# Side-chain swaps in a nanobody designed against cyanophage Pam3 gp18

Target, a cyanophage baseplate Pam3 plug gp18 domain-containing protein: MANNIIIPISSYPDQTFSIELDGIPLQMRVYWSTFNDKMRQLVEEENGPEIYGAWHMDIVGSDIELYGLGIVQGCDIIEPYSIPELGGFFVGNIEGKASEITYDSLGSEHVLMYILKENLQDFYTAIGYRNATI

Starting nanobody: EVQLVESGGGLVQPGGSLTLSCAASGFTLSIFYMAWYRQAPGKKRELVAGIAINGRANYMDSVKGRFTISRDNAKNSVYLQMNSLRAEDTAVYYCAARFGLGSGYDYWGQGTLVTVSS

Backbone model:
Amino acid sequence: MANNIIIPISSYPDQTFSIELDGIPLQMRVYWSTFNDKMRQLVEEENGPEIYGAWHMDIVGSDIELYGLGIVQGCDIIEPYSIPELGGFFVGNIEGKASEITYDSLGSEHVLMYILKENLQDFYTAIGYRNATI
Amino acid sequence: EVQLVESGGGLVQPGGSLTLSCAASGFTLSIFYMAWYRQAPGKKRELVAGIAINGRANYMDSVKGRFTISRDNAKNSVYLQMNSLRAEDTAVYYCAARFGLGSGYDYWGQGTLVTVSS
Repeated sequence: MANNIIIPISSYPDQTFSIELDGIPLQMRVYWSTFNDKMRQLVEEENGPEIYGAWHMDIVGSDIELYGLGIVQGCDIIEPYSIPELGGFFVGNIEGKASEITYDSLGSEHVLMYILKENLQDFYTAIGYRNATI
Repeated sequence: EVQLVESGGGLVQPGGSLTLSCAASGFTLSIFYMAWYRQAPGKKRELVAGIAINGRANYMDSVKGRFTISRDNAKNSVYLQMNSLRAEDTAVYYCAARFGLGSGYDYWGQGTLVTVSS
């Protein structure tokens, strides 16, 4: 079995890098984006300066263009887009603890992982993910 | 089927050494938090050592310096090297795996008995 990949994310809030996944060259962008709606802005003004946001990613290749994907726990981030050339992306806590992804945690306490195409179905089965082979 | 299978337990004299192995099947363990737990008769199961996805190890205080956890992702296995064994290390040792999807669900092996006796 080949090893799955931990995506090499730095501490910078907006980063772009090249990576090859399952033999496919990709440009990835990983960035923090604040929630930009009027109701949230009003809450921040009333409650102080805390900025609410979430991590996002873009994945660009010759036949692949995905923008603004939320980096969230609990799912394969690219599964909804049905990309047969790729495996899947998951976020994990390095100790398997239940904890929320924060501005400071991605690349440290939380890691973005790429599950190789050859490993994907076994991984889905092992974690009980909804698309495990029947 | 997901399985964790421990081996390497046995009877050993105080001051001796054992290596426990945990082989995973049905999944690739490289992106799972892996841990060794132990349970002595009449006691609660306790975390002995863990190894994070990034390779960082942690240990309970009483085993620091004596036990070493490691993983070999190419062999889909986790090990616990136990040195300078003491009578209080006598327990059934369990391998456990956790991914951390927020479910908190761990897979457990059947356990392997370590007996430290003079």

Residues were numbered sequentially along each chain. The site combined the target's hydrophobic strand residues Phe90 and Met113, a helix bearing Phe123, Ala126 and Ile127, and loops around Gly74 and Ile94. All three of the binder's complementarity-determining regions (CDRs) contacted it.

Structures and outcomes alike were computational predictions, not measurements. Each candidate was built on and compared with the current lead, initially the starting nanobody.

## Asn54 to Arg, Arg98 to Lys

The predicted interaction suffered greatly with Arg54 and Lys98, and the candidate was dropped. In CDR3, Arg98 had hydrogen-bonded to the backbone of target Glu95 and Gly96, while Asn54 in CDR2 only grazed target Ile94. The variant could not be placed reliably, leaving the cause unresolved.

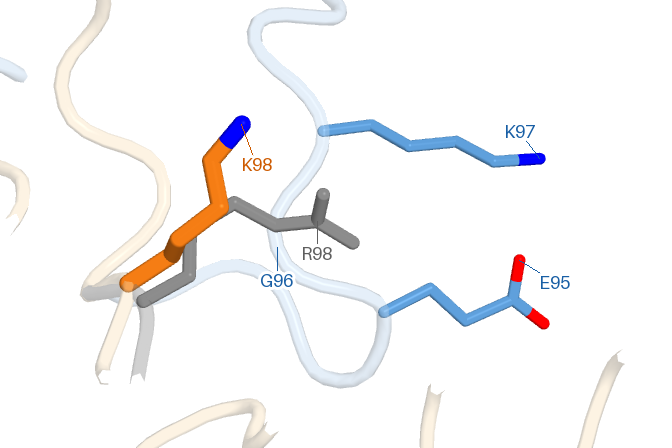
Arg98 to Lys near target Glu95, Gly96 and Lys97 (old side chain gray, new orange, target blue). Here and below, any dashes link polar atoms that lie close in one sampled model; the text counts only contacts that most of the models share.

## Ile31 to Val, Gly104 to Ser

Val31 and Ser104 made the modelled binder stickier, and both were kept. The smaller valine in CDR1 still met target Met113 and Phe123, and position 104 in CDR3 had no stable partner before or after. The contacts did not explain the gain.

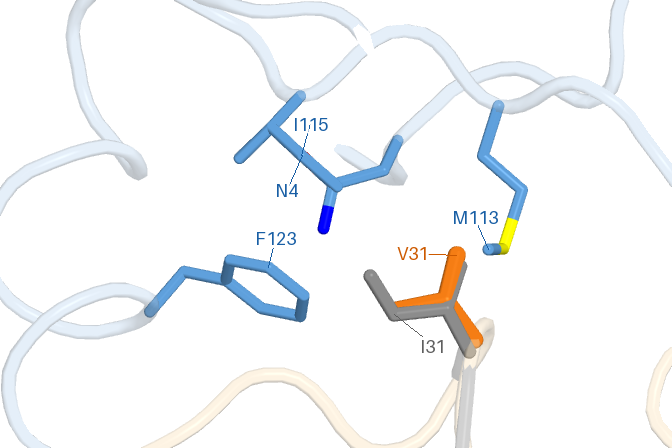
Ile31 to Val near target Met113, Ile115 and Phe123.

## Ile53 to Met, Arg98 to Lys

The Met53, Lys98 candidate was predicted to bind worse. In CDR2, methionine preserved the backbone hydrogen bond with target Ile94 but traded target Ile6 for Met113. Lysine lost arginine's bond to the target Glu95 backbone. Both Lys98 candidates thus fell behind, suggesting that arginine's longer reach mattered.

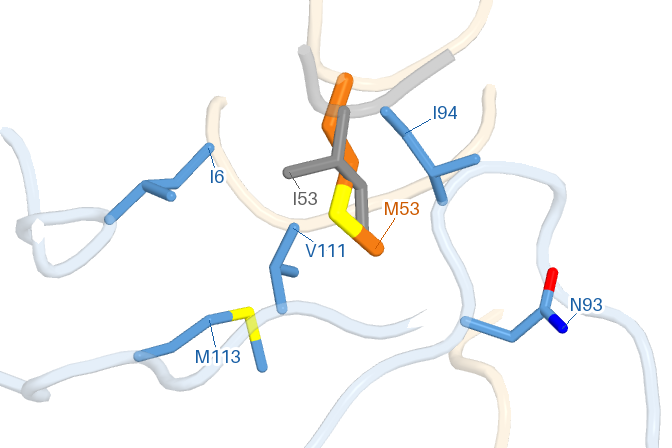
Ile53 to Met near target Ile6, Ile94 and Met113.

## Ala52 to Tyr, Phe99 to Pro

Tyr52 and Pro99 hindered predicted binding. Tyrosine added a hydrogen bond from CDR2 to target Glu95, but proline retained only target Ile127, whereas phenylalanine had also reached Phe90, Met113 and Phe123. Uncovering this hydrophobic patch probably outweighed the new bond.

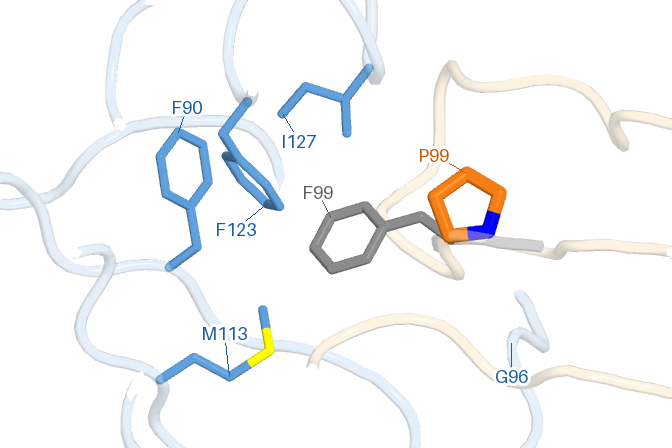
Phe99 to Pro near target Phe90, Met113, Phe123 and Ile127.

## Asn54 to Arg, Tyr105 to Phe

Arg54 with Phe105 brought a large loss in expected affinity. Tyr105 had rested against target Ile127, but the variant yielded no dependable complex. Arg54 had now accompanied two severe losses, hinting that a long cation fitted poorly near target Ile94.

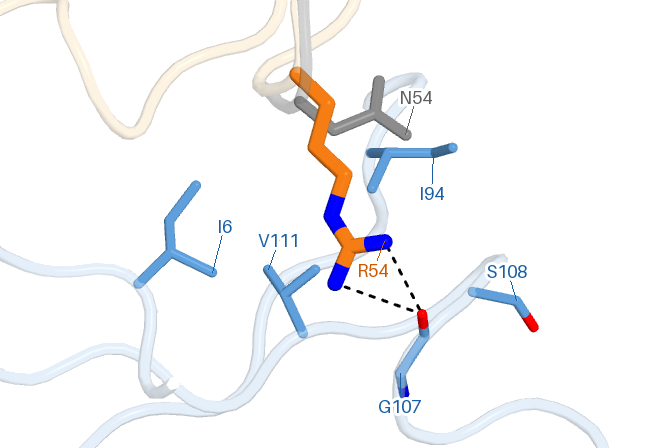
Asn54 to Arg near target Ile6, Ile94 and Val111.

## Tyr33 to Phe, Leu101 to Gly

The Phe33, Gly101 candidate won on predicted affinity and became the current lead. The ring at 33 lay against target Glu95 with or without its hydroxyl. Glycine replaced leucine's packing against target Gly74 with a hydrogen bond between backbones, perhaps because removing the side chain let CDR3 settle closer.

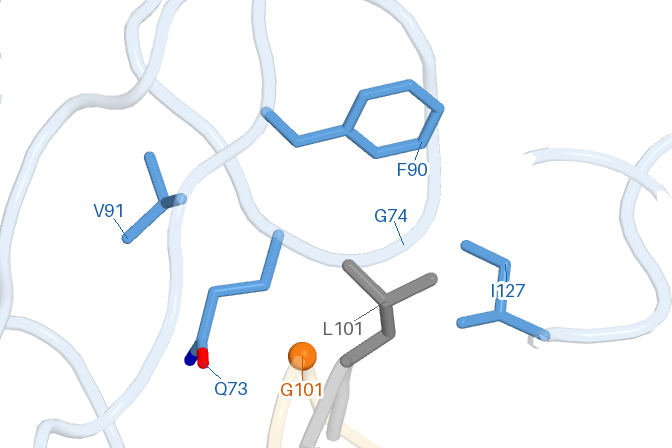
Leu101 to Gly near target Gln73, Gly74 and Ile127.

## Gly101 to Tyr, Gly102 to Asn

The computed interaction suffered with Tyr101 and Asn102. Tyrosine touched target Gly74 and Ile127, but the glycines' hydrogen bonds to target Gly74 and Gln73 disappeared. Binder Gly100 and Ser104 also lost bonds to target Asn93 and Gly96, suggesting that added bulk displaced the loop.

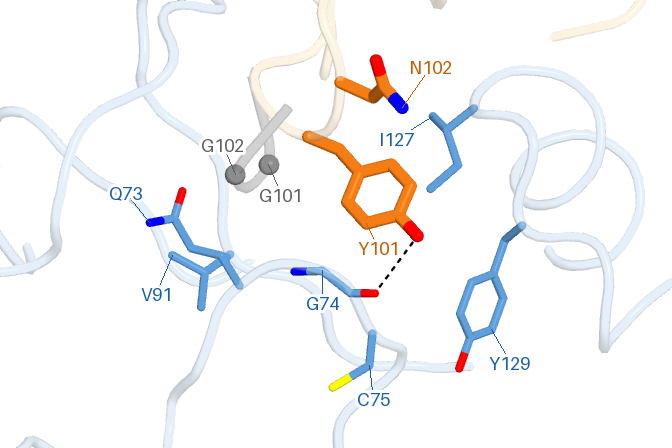
Gly101 to Tyr and Gly102 to Asn near target Gln73, Gly74 and Ile127.

## Thr28 to Ala, Tyr107 to Arg

Ala28 and Arg107 rendered the binder stickier in the prediction and were carried forward. Position 28 in CDR1 stayed against target Met1. At the end of CDR3, tyrosine had bonded to the backbone of target Ala126, while arginine also engaged Thr125. Its several hydrogen-bond donors plausibly suited carbonyls at the helix end. Binder Ser30 additionally gained contacts with target Asn3 and Asn4, so the credit could not be assigned.

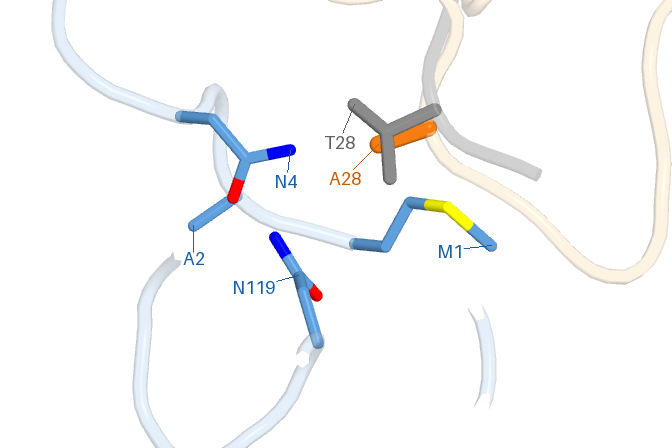
Thr28 to Ala near target Met1, Asn4 and Asn119.

## Ala28 to Thr, Gly101 to Phe

With Thr28 and Phe101, the modelled interface bound worse. Threonine still touched target Met1. Phenylalanine kept the bond to target Gly74 and added packing against Gln73 and Ile127, although binder Phe99 lost target Gly92. These contacts offered no clear explanation.

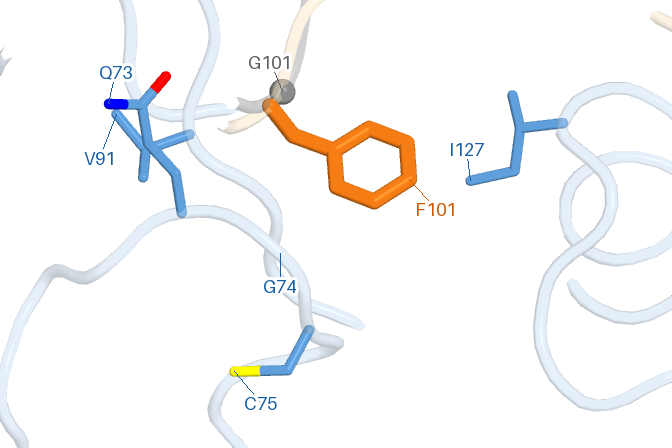
Gly101 to Phe near target Gln73, Gly74 and Ile127.

## Phe27 to Met, Ala28 to Met

Methionines at 27 and 28 were roughly neutral for predicted binding and were not kept. Met27 maintained the contact with target Ala126. Met28 added target Asn3, while binder Ser30 lost its hold on target Asn3 and Asn4, possibly an even trade.

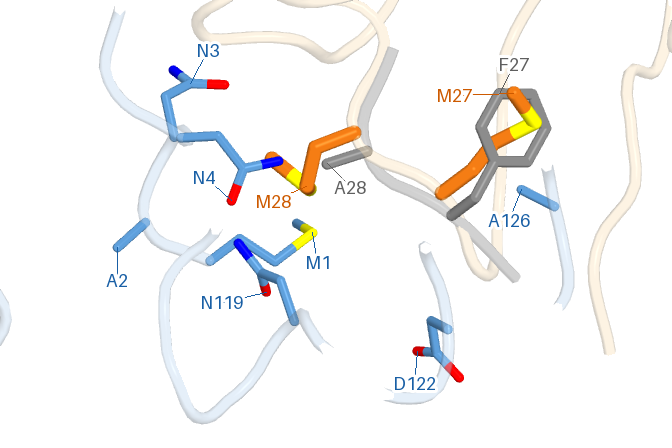
Phe27 to Met and Ala28 to Met near target Met1, Asn3 and Ala126.

## Phe27 to Asp, Ser104 to Met

Asp27 with Met104 gave a steep fall in expected affinity, and no reliable arrangement emerged. Aspartate put a charge where phenylalanine had covered target Ala126, and methionine removed a serine that by then bonded to the target Gly96 backbone. Either could have contributed.

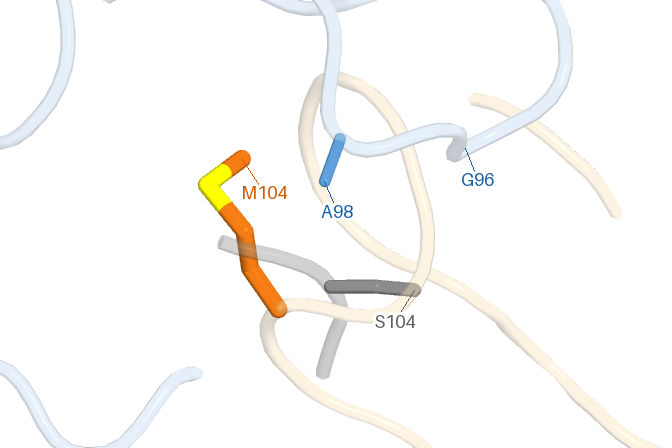
Ser104 to Met, overlaid on the earlier pose, near target Gly96 and Ala98.

## Ala28 to Leu, Ser30 to Asn

The Leu28, Asn30 candidate about tied on predicted affinity, so the current lead stood. Leucine still met target Met1, and asparagine preserved serine's hydrogen bond to the target Asn4 backbone. This stretch of CDR1 appeared tolerant of larger side chains.

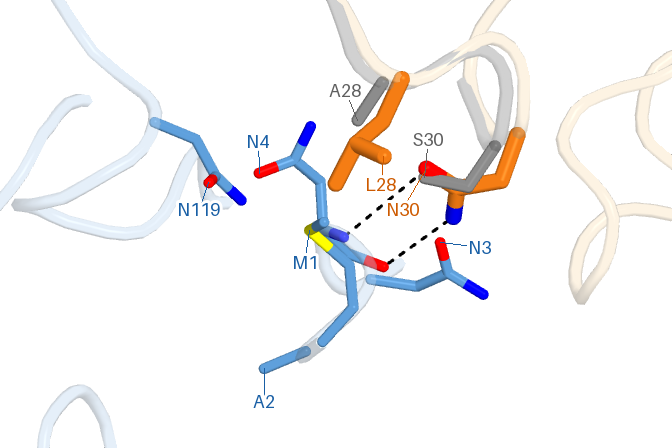
Ala28 to Leu and Ser30 to Asn near target Met1, Asn3 and Asn4.

## Asn54 to Leu, Gly101 to Leu

The modelled interaction suffered with leucines at 54 and 101. Leu54 pressed against target Ile94, and Leu101 against target Gly74, Phe90 and Ile127. However, CDR3 lost its backbone bonds to target Gly74 and Asn93, which the extra hydrophobic contact apparently could not replace.

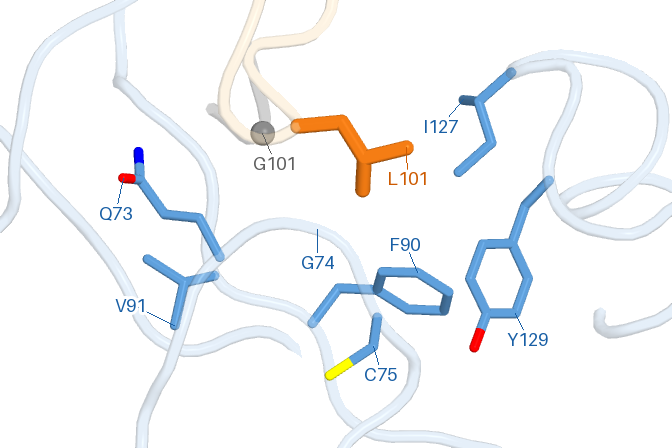
Gly101 to Leu near target Gly74, Phe90 and Ile127.

## Ala28 to Val, Phe32 to Met

Val28 and Met32 left the modelled binder less sticky. Valine added target Asn119, but methionine only brushed target Phe123, where phenylalanine had engaged both Phe123 and Ile127. Since position 28 had tolerated larger residues, losing the ring was the likelier cause.

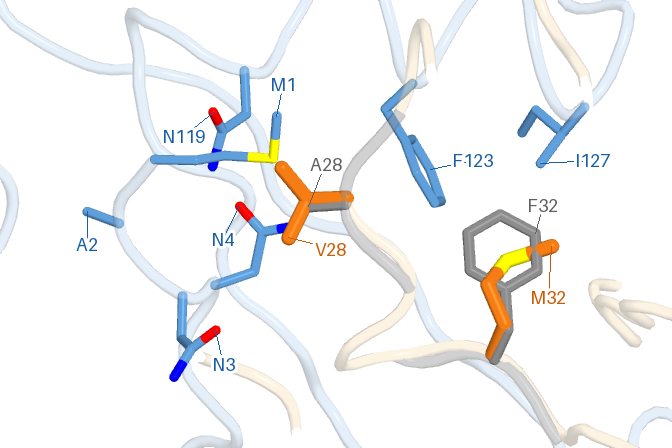
Ala28 to Val and Phe32 to Met near target Met1, Asn119, Phe123 and Ile127.

## Val31 to Phe, Arg98 to Asn

The Phe31, Asn98 candidate was predicted to bind far worse. Phenylalanine kept valine's partners, while the short asparagine scarcely reached target Gly96. Binder Ser30 lost target Asn3 and Asn4, and binder Ile53 lost target Ile6, suggesting that the pair shifted neighbouring parts of the interface.

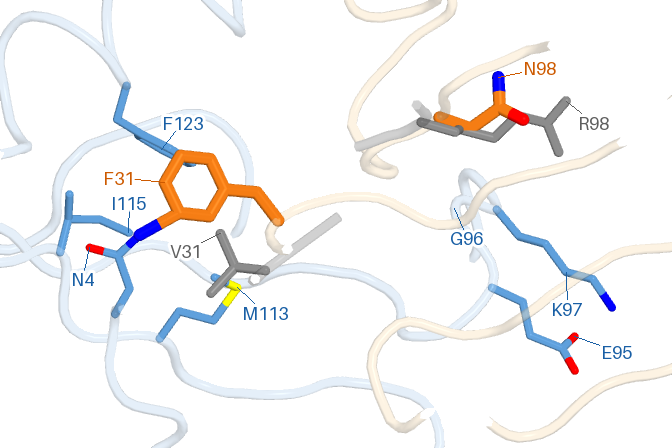
Val31 to Phe and Arg98 to Asn near target Gly96, Met113 and Phe123.

## Ser30 to Asp, Ser104 to Ile

Asp30 and Ile104 helped predicted binding, and both were retained. Aspartate gave up target Asn3 but bonded to Asn4 through its side chain as well as its backbone, as suits a carboxylate beside an amide. Isoleucine exchanged serine's bond to target Gly96 for nonpolar contact with Ala98. That bond therefore seemed dispensable, making Asp27 the stronger suspect in the Asp27, Met104 loss.

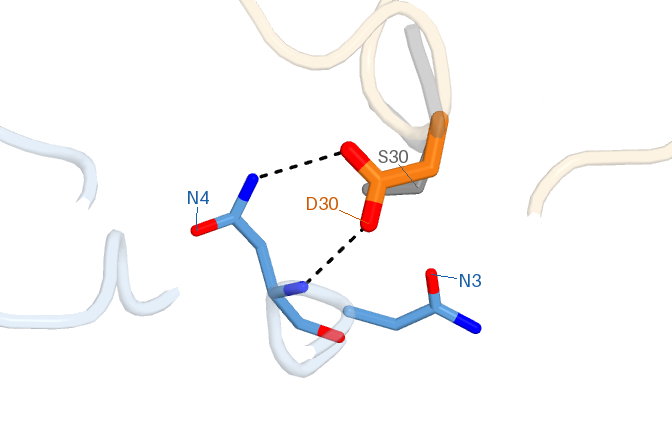
Ser30 to Asp near target Asn3 and Asn4.

## Val31 to Tyr, Phe99 to Arg

Tyr31 with Arg99 caused a large drop in expected affinity, with no trustworthy placement. Val31 and Phe99 had shared the hydrophobic surface around target Met113 and Phe123. A bulky ring and a buried charge were probably a poor match for it.

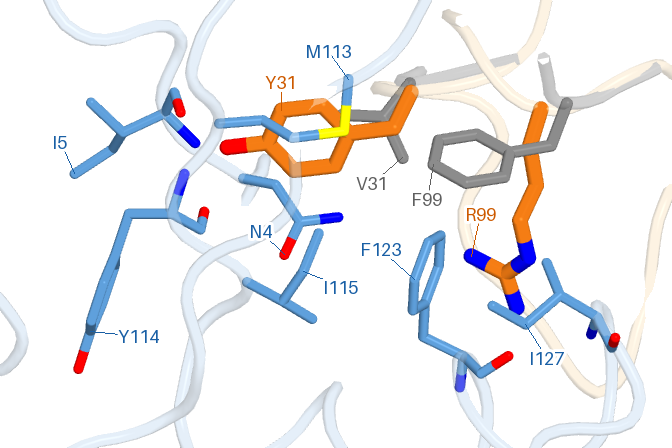
Val31 to Tyr and Phe99 to Arg, overlaid on the earlier pose, near target Met113 and Phe123.

## The final design and the target's preferences

The Asp30, Ile104 candidate was best overall, with predicted binding far better than the start. It also carried Ala28, Val31, Phe33, Gly101 and Arg107.

Final nanobody: EVQLVESGGGLVQPGGSLTLSCAASGFALDVFFMAWYRQAPGKKRELVAGIAINGRANYMDSVKGRFTISRDNAKNSVYLQMNSLRAEDTAVYYCAARFGGGSIYDRWGQGTLVTVSS

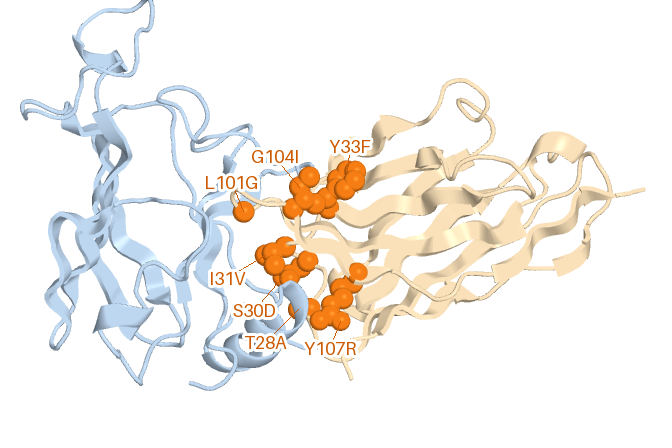
The final complex, with target pale blue, binder pale orange and changed side chains as orange spheres.

Because swaps came in pairs, individual preferences remained inferences. The predictions favored a hydrophobic centre, with binder Phe99, Phe32 and a compact Val31 covering the patch around target Met113, Phe123 and Ile127. Beside it, they favored binder Ile53 against target Ile94, Arg98 against target Gly96, and glycines at 100 to 102, whose loop bonded to the backbone of target Asn93 and Gly74. At the rim, they favored a nonpolar residue at binder position 27, a hydrogen-bond acceptor at 30, isoleucine at 104 and arginine at 107, while 28 tolerated variety.

The predictions disfavored bulk at binder position 101, aromatic rings at 31, loss of the rings at 32 or 99, shorter side chains at 98, aspartate at 27 and arginine at 54.